# Substitutions in a minibinder against Eggerthellaceae phosphoglycerate kinase

The target was phosphoglycerate kinase from Eggerthellaceae, represented by a sequence that may cover only one domain. The site was a mostly helical surface, bordered by loops, that mixed hydrophobic, polar and charged side chains.

Target sequence: MGLDMYLTKRSAAARDEQGEMVAYWRKANHIHGWFERNVAYGELENCELYPVSFEQLMSLGITCQLVKANPESAPVLLPRQEGFFFGSSEYNDDYFMDVDDTLEIIRQVCDALQDGDELFYHAWW

Starting 72-residue minibinder: SLLEELFNDDSRESKLEVFKILSEAINNGDDELIEEIGDAYEKSPYSSYDIMNSEFFRVWRPTRRRRRRRRR

Backbone model:
Amino acid sequence: MGLDMYLTKRSAAARDEQGEMVAYWRKANHIHGWFERNVAYGELENCELYPVSFEQLMSLGITCQLVKANPESAPVLLPRQEGFFFGSSEYNDDYFMDVDDTLEIIRQVCDALQDGDELFYHAWW
Amino acid sequence: SLLEELFNDDSRESKLEVFKILSEAINNGDDELIEEIGDAYEKSPYSSYDIMNSEFFRVWRPTRRRRRRRRR
């Protein structure tokens, strides 16, 4: 039970458009909040797919780099988000572990992305 | 500038290069380069898609502490 988060890639060659899961987070509510603000531009709907541009994903990467370099900026740049079973509201080791994981995910996804590929974010809670 | 060219290039390689340059600038505490990257970012197409980071560059920039960055 709780917040499960996904980034999926739909290649231009895919016929059924189901896509491939290329990232997963669990209860990384600060990362979820970033997608809600910057990709959904408001309240993100449970189980809905939201297109994510390469530029948006790079922007998340920049945010994570800044937070990693300046941890005191975390509540301003990448605030925790409250929600039913969304996980901890503390800026603890798990918070920064999720930041590090996100940076690695972004690097891998951006290196593998090809022309015509589409990225989508969704979450279940 | 090189940064302006990188931000306006549609290639993924150019965008990844900006990501790497910013990472190094942050790790090195290179406040002048961070400010230059922020200026180039604000002029780029990216700023229309990422209001939160655009606001951050205006607020967070190391020169925000002091108006002294204009050391000439």
């Amino acid at each position: 039970m709780g917040l499960d988060m996904y980034l999926t890639k739909r290649s231009a060659a895919a016929r059924d458009e189901q896509g491939e899961m290329v990232a997963y987070w669990r209860k990384a509510n600060h990362i979820h909040g970033w997608f809600e603000r910057n990709v959904a531009y408001g309240e993100l709907e449970n189980c809905e797919l939201y297109p994510v541009s390469f530029e948006q994903l790079m922007s998340l990467g920049i945010t994570c780099q800044l937070v990693k370099a300046n941890p005191e900026s975390a509540p301003v740049l990448l605030p925790r988000q409250e929600g039913f079973f969304f996980g901890s509201s503390e800026y603890n080791d798990d918070y920064f572990m999720d930041v590090d994981d996100t940076l690695e995910i972004i690097r891998q996804v951006c290196d593998a992305l090809q022309d015509g590929d589409e990225l989508f974010y969704h979450a279940w809670w | 500038s090189l940064l302006e060219e990188l931000f306006n290039d549609d290639s993924r390689e150019s965008k990844l290069e900006v990501f790497k340059i910013l990472s190094e600038a942050i790790n090195n505490g290179d406040d002048e380069l961070i400010e230059e990257i922020g200026d180039a970012y604000e002029k780029s197409p990216y700023s229309s898609y990422d209001i939160m980071n655009s606001e951050f560059f205006r607020v967070w920039r190391p020169t925000r502490r002091r108006r002294r960055r204009r050391r000439r």

All structures and outcomes were computed predictions, and binding was never measured. Each candidate was made from and compared with the reference, the best design up to that point.

## Helix 2 and the C-terminal helices

The first candidate carried F19V in binder helix 2, a predicted downgrade to binding. The phenylalanine had rested against target M58, G61 and Q65, whereas the valine variant could not be placed reliably. Glycine leaves a hollow on a helix surface, which an aromatic ring can probably cover better than a short, branched side chain.

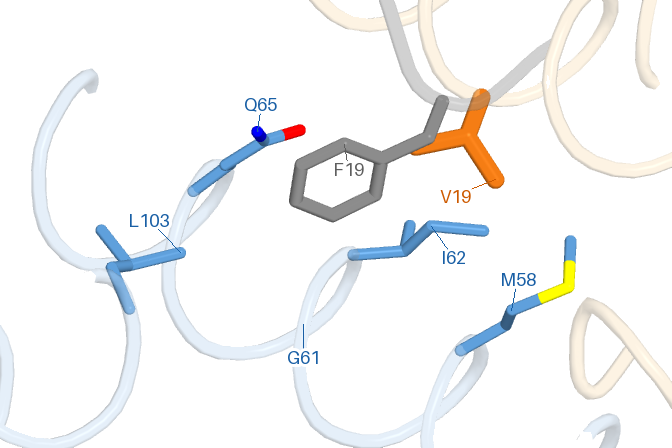
Binder F19V, with the old side chain in gray, the new one in orange and target M58, G61, I62, Q65 and L103 in blue. Dashes in these pictures mark polar contacts in a single prediction; the text goes by what most predictions agree on, which may be fewer bonds.

Versus the reference, F19V combined with Y49F was predicted to bind worse. Binder Y49, in helix 4, had only grazed target N38, Y41 and Q56. Removing its hydroxyl did not rescue the valine variant, whose position again remained uncertain.

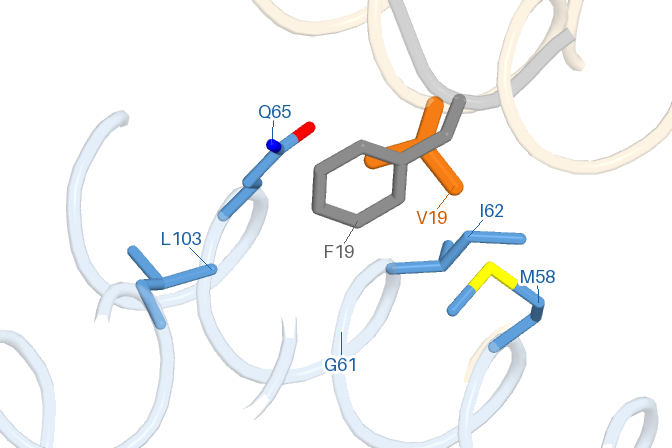
Binder F19V beside target M58, G61 and Q65.

Once L16K was introduced in helix 2, the modelled interaction persisted at about the same strength. The leucine had brushed target F54, M58, C110 and D111. Lysine laid its aliphatic stem against F54 and C110 and hydrogen-bonded to the backbone of C110 and D111, while binder R12 lost contact with target Q114. The new bonds brought no net benefit, and leucine was retained.

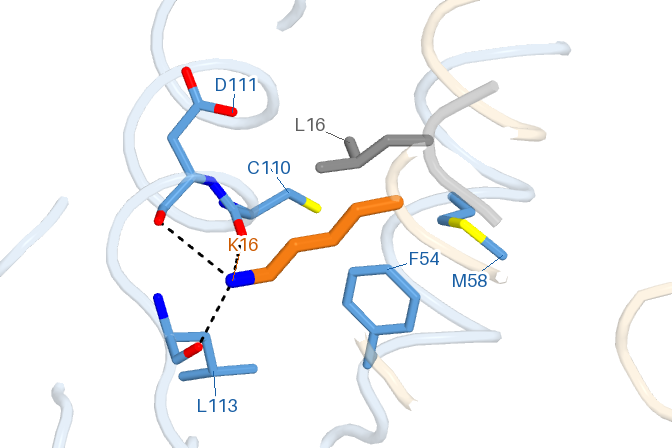
Binder L16K near target F54, C110 and D111.

With W60F in helix 5, the binder was predicted to hold the target about as firmly. Tryptophan had lain against target L66 and N70, but the smaller ring found no lasting partner. Binder F19 gained target L103, and binder R12 lost its packing against L113 and Q114. The indole appeared dispensable here, although the substitution was not adopted.

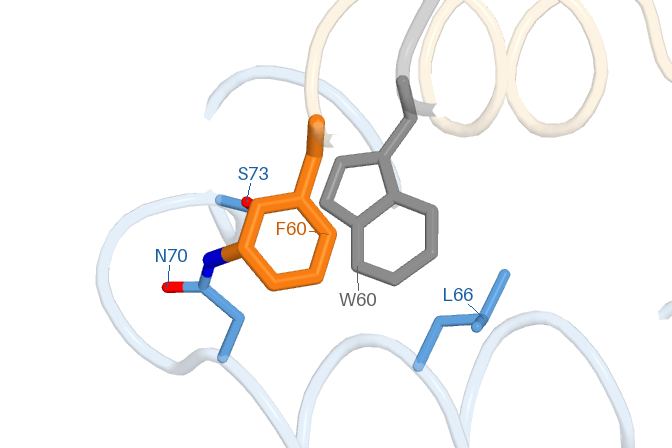
Binder W60F with target L66, N70 and S73.

For I51V in helix 4 together with T63I in helix 5, the computed binding verdict was favorable, and this candidate became the reference. Neither position touched the target consistently, before or after. Elsewhere, binder L16, F19 and L22 gained packing against target F54, L103 and Q65, respectively, while R12 lost target Q114 and W60 lost target L66. The benefit was presumably indirect and could not be assigned to either substitution.

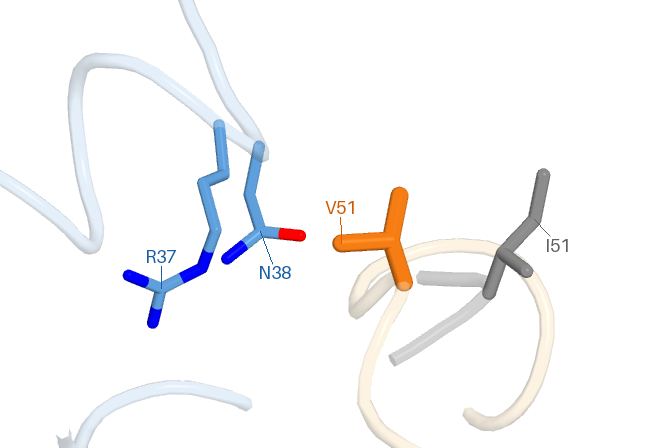
Binder I51V with target R37 and N38.

## The aromatic contacts

According to the prediction, F19Y with F56P probably impaired recognition of the target. Binder F19 had contacted target M58, G61, Q65 and L103, with its backbone hydrogen-bonded to Q65, and F56 in helix 5 had covered target L66 and L77. No dependable complex emerged. Tyrosine adds a hydroxyl that is costly to bury, and proline both removes a ring and disturbs helices, so either could have been responsible.

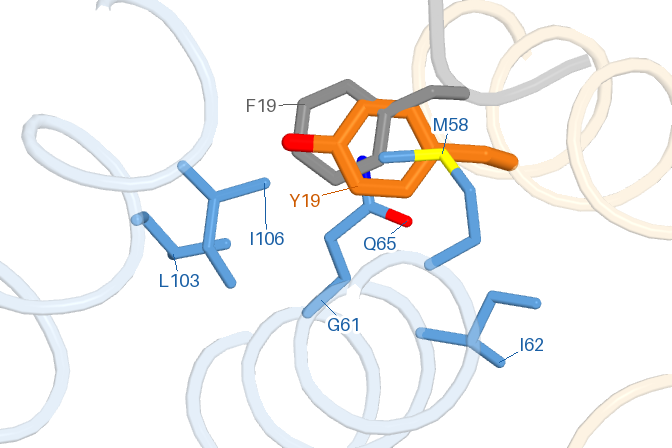
Binder F19Y among target M58, G61, Q65 and L103.

F19V, repeated on the updated reference, amounted to a large predicted downgrade. The ring that had spanned target M58, G61, Q65 and L103 was gone, and the binder's placement was unresolved. The need for a larger side chain apparently held in both backgrounds.

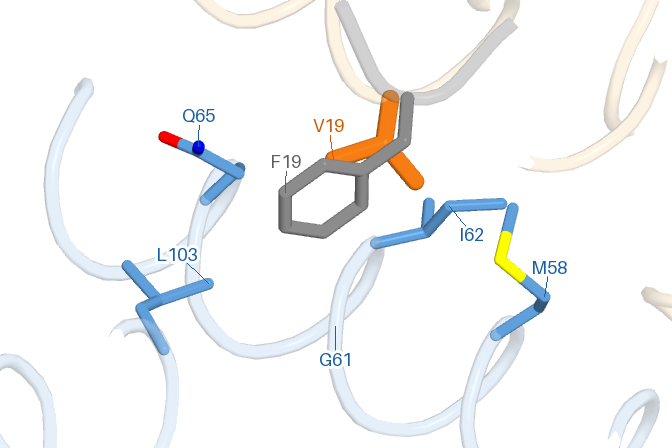
Binder F19V facing target M58, G61, Q65 and L103.

## Helices 4 and 5 and the R12 contact

Relative to the reference, E55A in binder helix 5 was expected to bind worse. Neither glutamate nor alanine engaged the target steadily, and the only contact lost was between binder L16 and target M58. The contacts did not readily explain the decline.

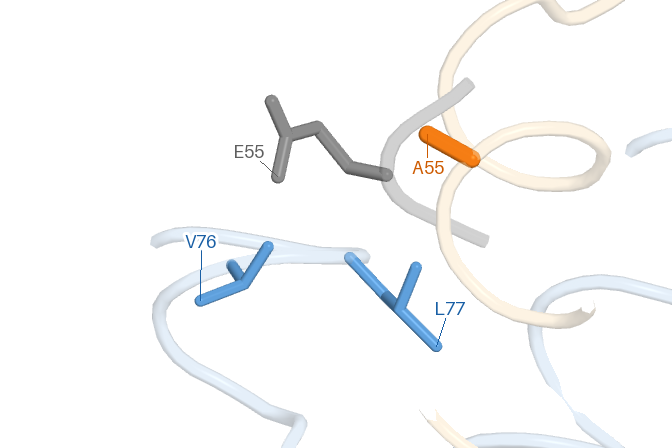
Binder E55A with target V76 and L77.

When D50Q was introduced in helix 4, the predicted interaction weakened. Aspartate had hydrogen-bonded to target W34 and T63, and the glutamine variant yielded no trustworthy arrangement. A short carboxylate may have suited those donors better than a longer, neutral amide.

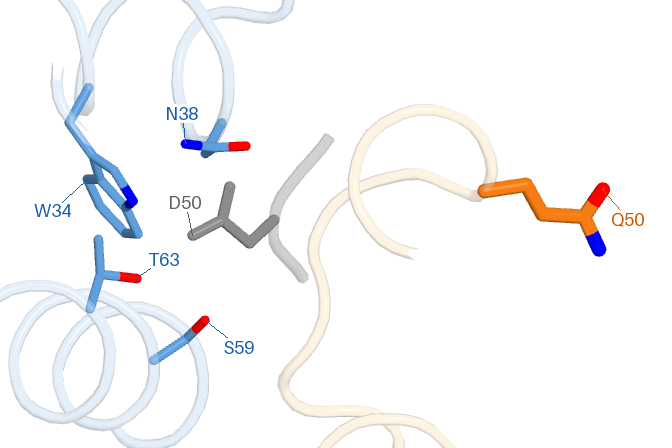
Binder D50Q, laid onto the earlier design's pose, near target W34, N38, S59 and T63.

With E55L, the modelled binder held the target about as firmly, and the reference was unchanged. Unlike the glutamate, leucine lightly touched target N38 and S59. The binder shifted, bringing R12 against target Q114, F19 against I62, and K20 into a salt bridge with D111. In exchange, F19 left target Q65 and L16 left M58, so gains and losses may have cancelled.

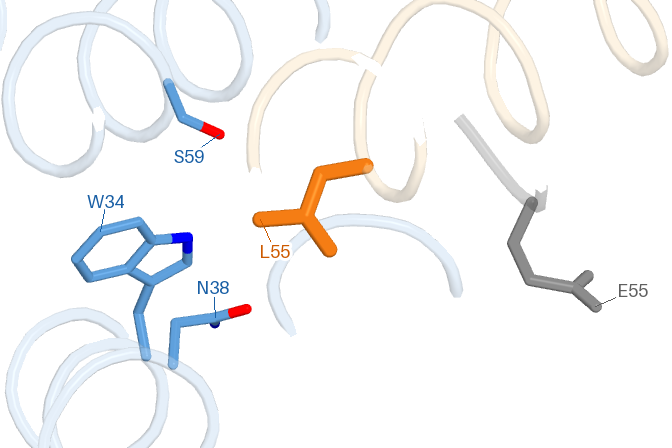
Binder E55L near target W34, N38 and S59, with the old binder laid onto the new pose.

For M52V in helix 4 with R58L in helix 5, the predicted verdict was unfavorable. Methionine had only skimmed target V76 and L77, and arginine had made no persistent contact, yet the variant could not be positioned with confidence. Such sparse contacts left the cause open.

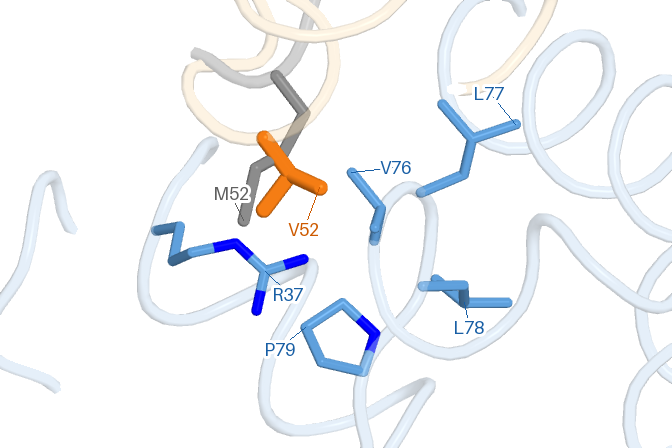
Binder M52V beside target R37, V76 and L77.

Per the model, R12M with E55D probably impaired recognition severely. Binder R12, in helix 2, had leaned on target F54 and hydrogen-bonded to the L113 backbone, while binder E55 had lacked a regular partner. No convincing complex was obtained. Methionine's side chain cannot donate that hydrogen bond, although the aspartate may also have contributed.

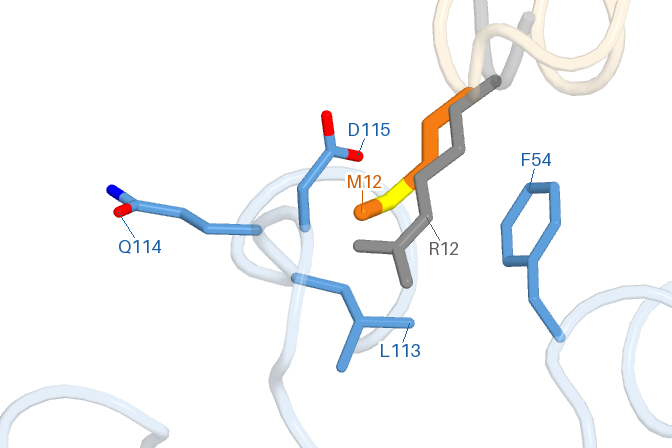
Binder R12M with target F54, L113, Q114 and D115.

I63L in binder helix 5 was a large predicted upgrade and was carried into the reference. Isoleucine had made no sustained contact, and leucine merely brushed target V76, but the binder repositioned. Its R12 gained target Q114, K15 gained M58, and F19 exchanged Q65 for I62, while L16 lost M58. Leucine favors helices more than the β-branched isoleucine does, and the benefit plausibly came from the altered seating more than from its own slight contact.

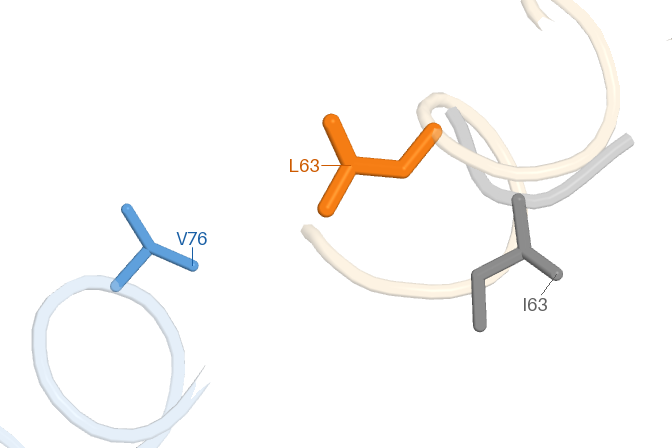
Binder I63L near target V76, with the old binder laid onto the new pose.

## Charged contacts and the interface margins

Against this reference, R12Y with E55W was predicted to bind far worse. Binder R12 had packed against target F54 and the L113–D115 loop, bonding to the L113 backbone and forming a salt bridge with D115. Tyrosine kept only F54 and bonded to the C110 backbone instead.

In the repositioned reference, binder E55 had hydrogen-bonded to target W34, N38 and T63, paired with R37, and rested on T63 and L77. Tryptophan lay against target E55 and M58 as the binder shifted again, and binder D50 lost its hydrogen bonds to target Y41 and Q56. Losing either charged side chain could account for the decline.

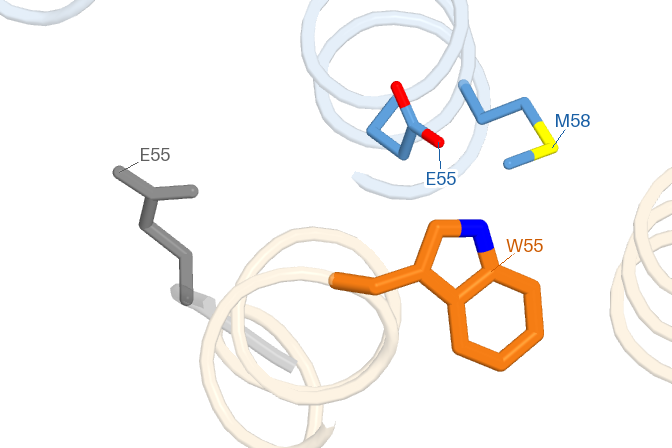
Binder E55W beside target E55 and M58, with the old binder laid onto the new pose.

Once I26M and S54Q were introduced, the computed interaction weakened sharply. In helix 2, isoleucine had fitted against target I62, Q65 and L66, whereas methionine reached Q65 and K68. The loop serine had grazed target N38 and S59, and glutamine kept neither. The binder moved, undoing the contacts with target Q114, M58 and I62 gained with I63L, but the two substitutions' roles could not be separated.

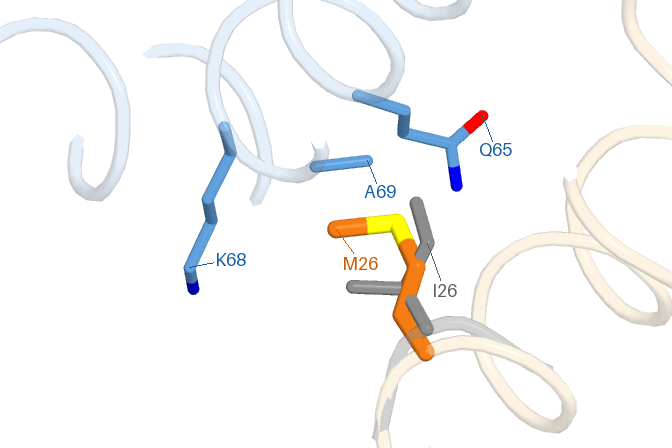
Binder I26M near target Q65, K68 and A69, with the old binder laid onto the new pose.

With R64Y in helix 5, the binder was predicted to hold the target far less firmly. Neither side chain maintained contact with the target. Binder S23 and N27 gained hydrogen bonds to target Q65, and S23 also to R107, while K15 lost target M58, I26 lost I62, and D50 lost its bond to Y41. How the substitution produced these distant changes was unclear.

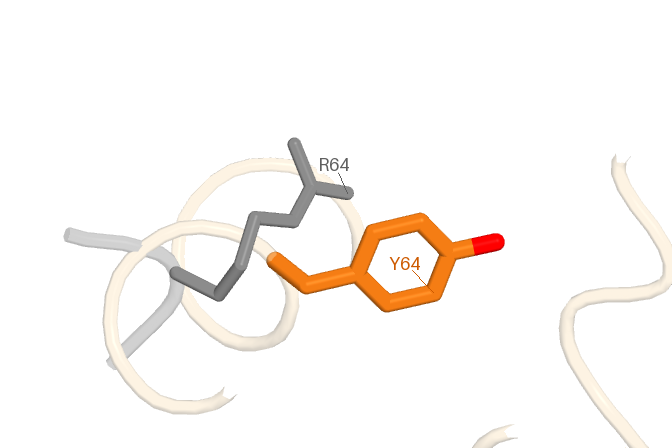
Binder R64Y, with no target residue close enough to be drawn.

## The contact faces of helices 2 and 5

For F19Y with F56P, now in the I63L background, the computed verdict was strongly unfavorable. Binder F19 had covered target M58, G61 and I62, and F56 had met I62 and L66. As before, the variant had no reliable placement, possibly because both aromatic contacts around target I62 were disturbed together.

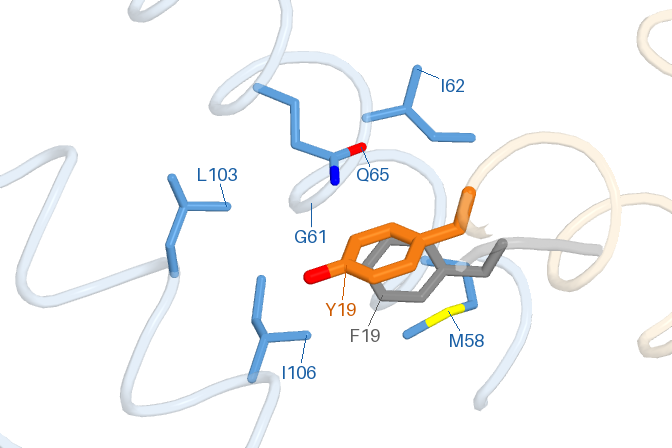
Binder F19Y among target M58, G61 and I62.

The prediction indicated that R12A with V59A probably impaired recognition greatly. Alanine could not reproduce the bonds from R12 to target L113 and D115, and it shortened the helix 5 valine that had rested on target V76 and L77. The resulting complex was poorly defined, and neither truncation was tested alone.

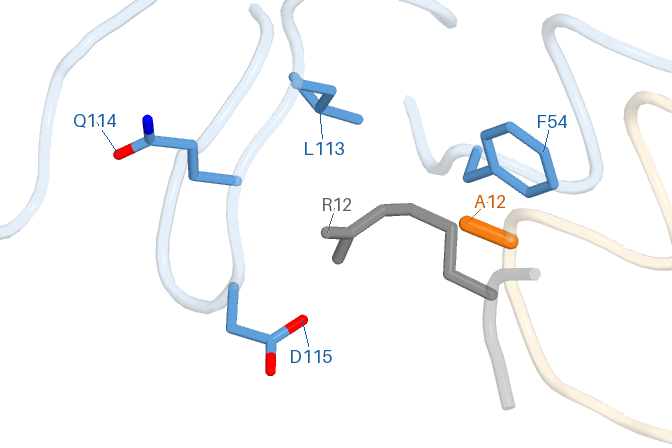
Binder R12A beside target F54, L113, Q114 and D115.

## The interface as a whole

The best design carried I51V and T63L, the latter reached through isoleucine. It was predicted to bind far better than the starting design, with a confidently modelled interface.

Final sequence: SLLEELFNDDSRESKLEVFKILSEAINNGDDELIEEIGDAYEKSPYSSYDVMNSEFFRVWRPLRRRRRRRRR

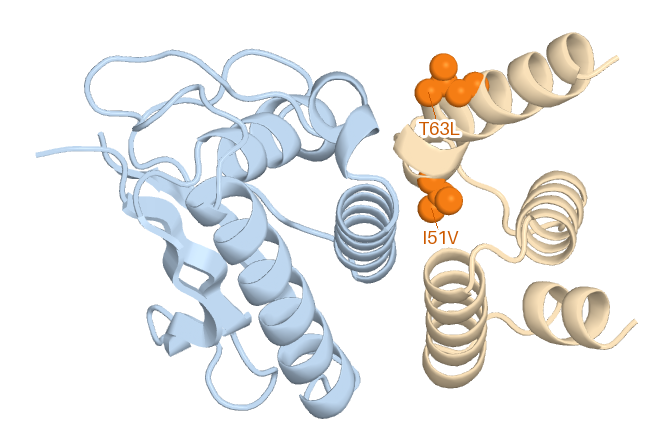
The final complex, with the target in pale blue, the binder in pale orange and side chains that differ from the start as orange spheres.

The predictions favored hydrophobic coverage of target M58, G61, I62 and L66 by binder F19, L22, I26 and F56, extended toward target V76 and L77 by V59 and W60. Phenylalanine at binder position 19 had the clearest support, since valine alone was unfavorable in two backgrounds. Earlier references tolerated lysine at position 16 and phenylalanine at position 60.

Around that core, they favored arginine at binder position 12 for the target L113–D115 loop, aspartate at 50 for target hydrogen-bond donors, and glutamate at 55 for target W34, R37, N38 and T63. Support for R12 came only from paired substitutions, and leucine had been tolerated at 55 before the glutamate's network formed.

Positions with little direct contact also mattered: leucine was strongly preferred to isoleucine at binder position 63, and arginine to tyrosine at 64. The predictions argued against shrinking F19 and, less directly, against proline in helix 5 or replacing the side chains that formed salt bridges with target D115 and R37.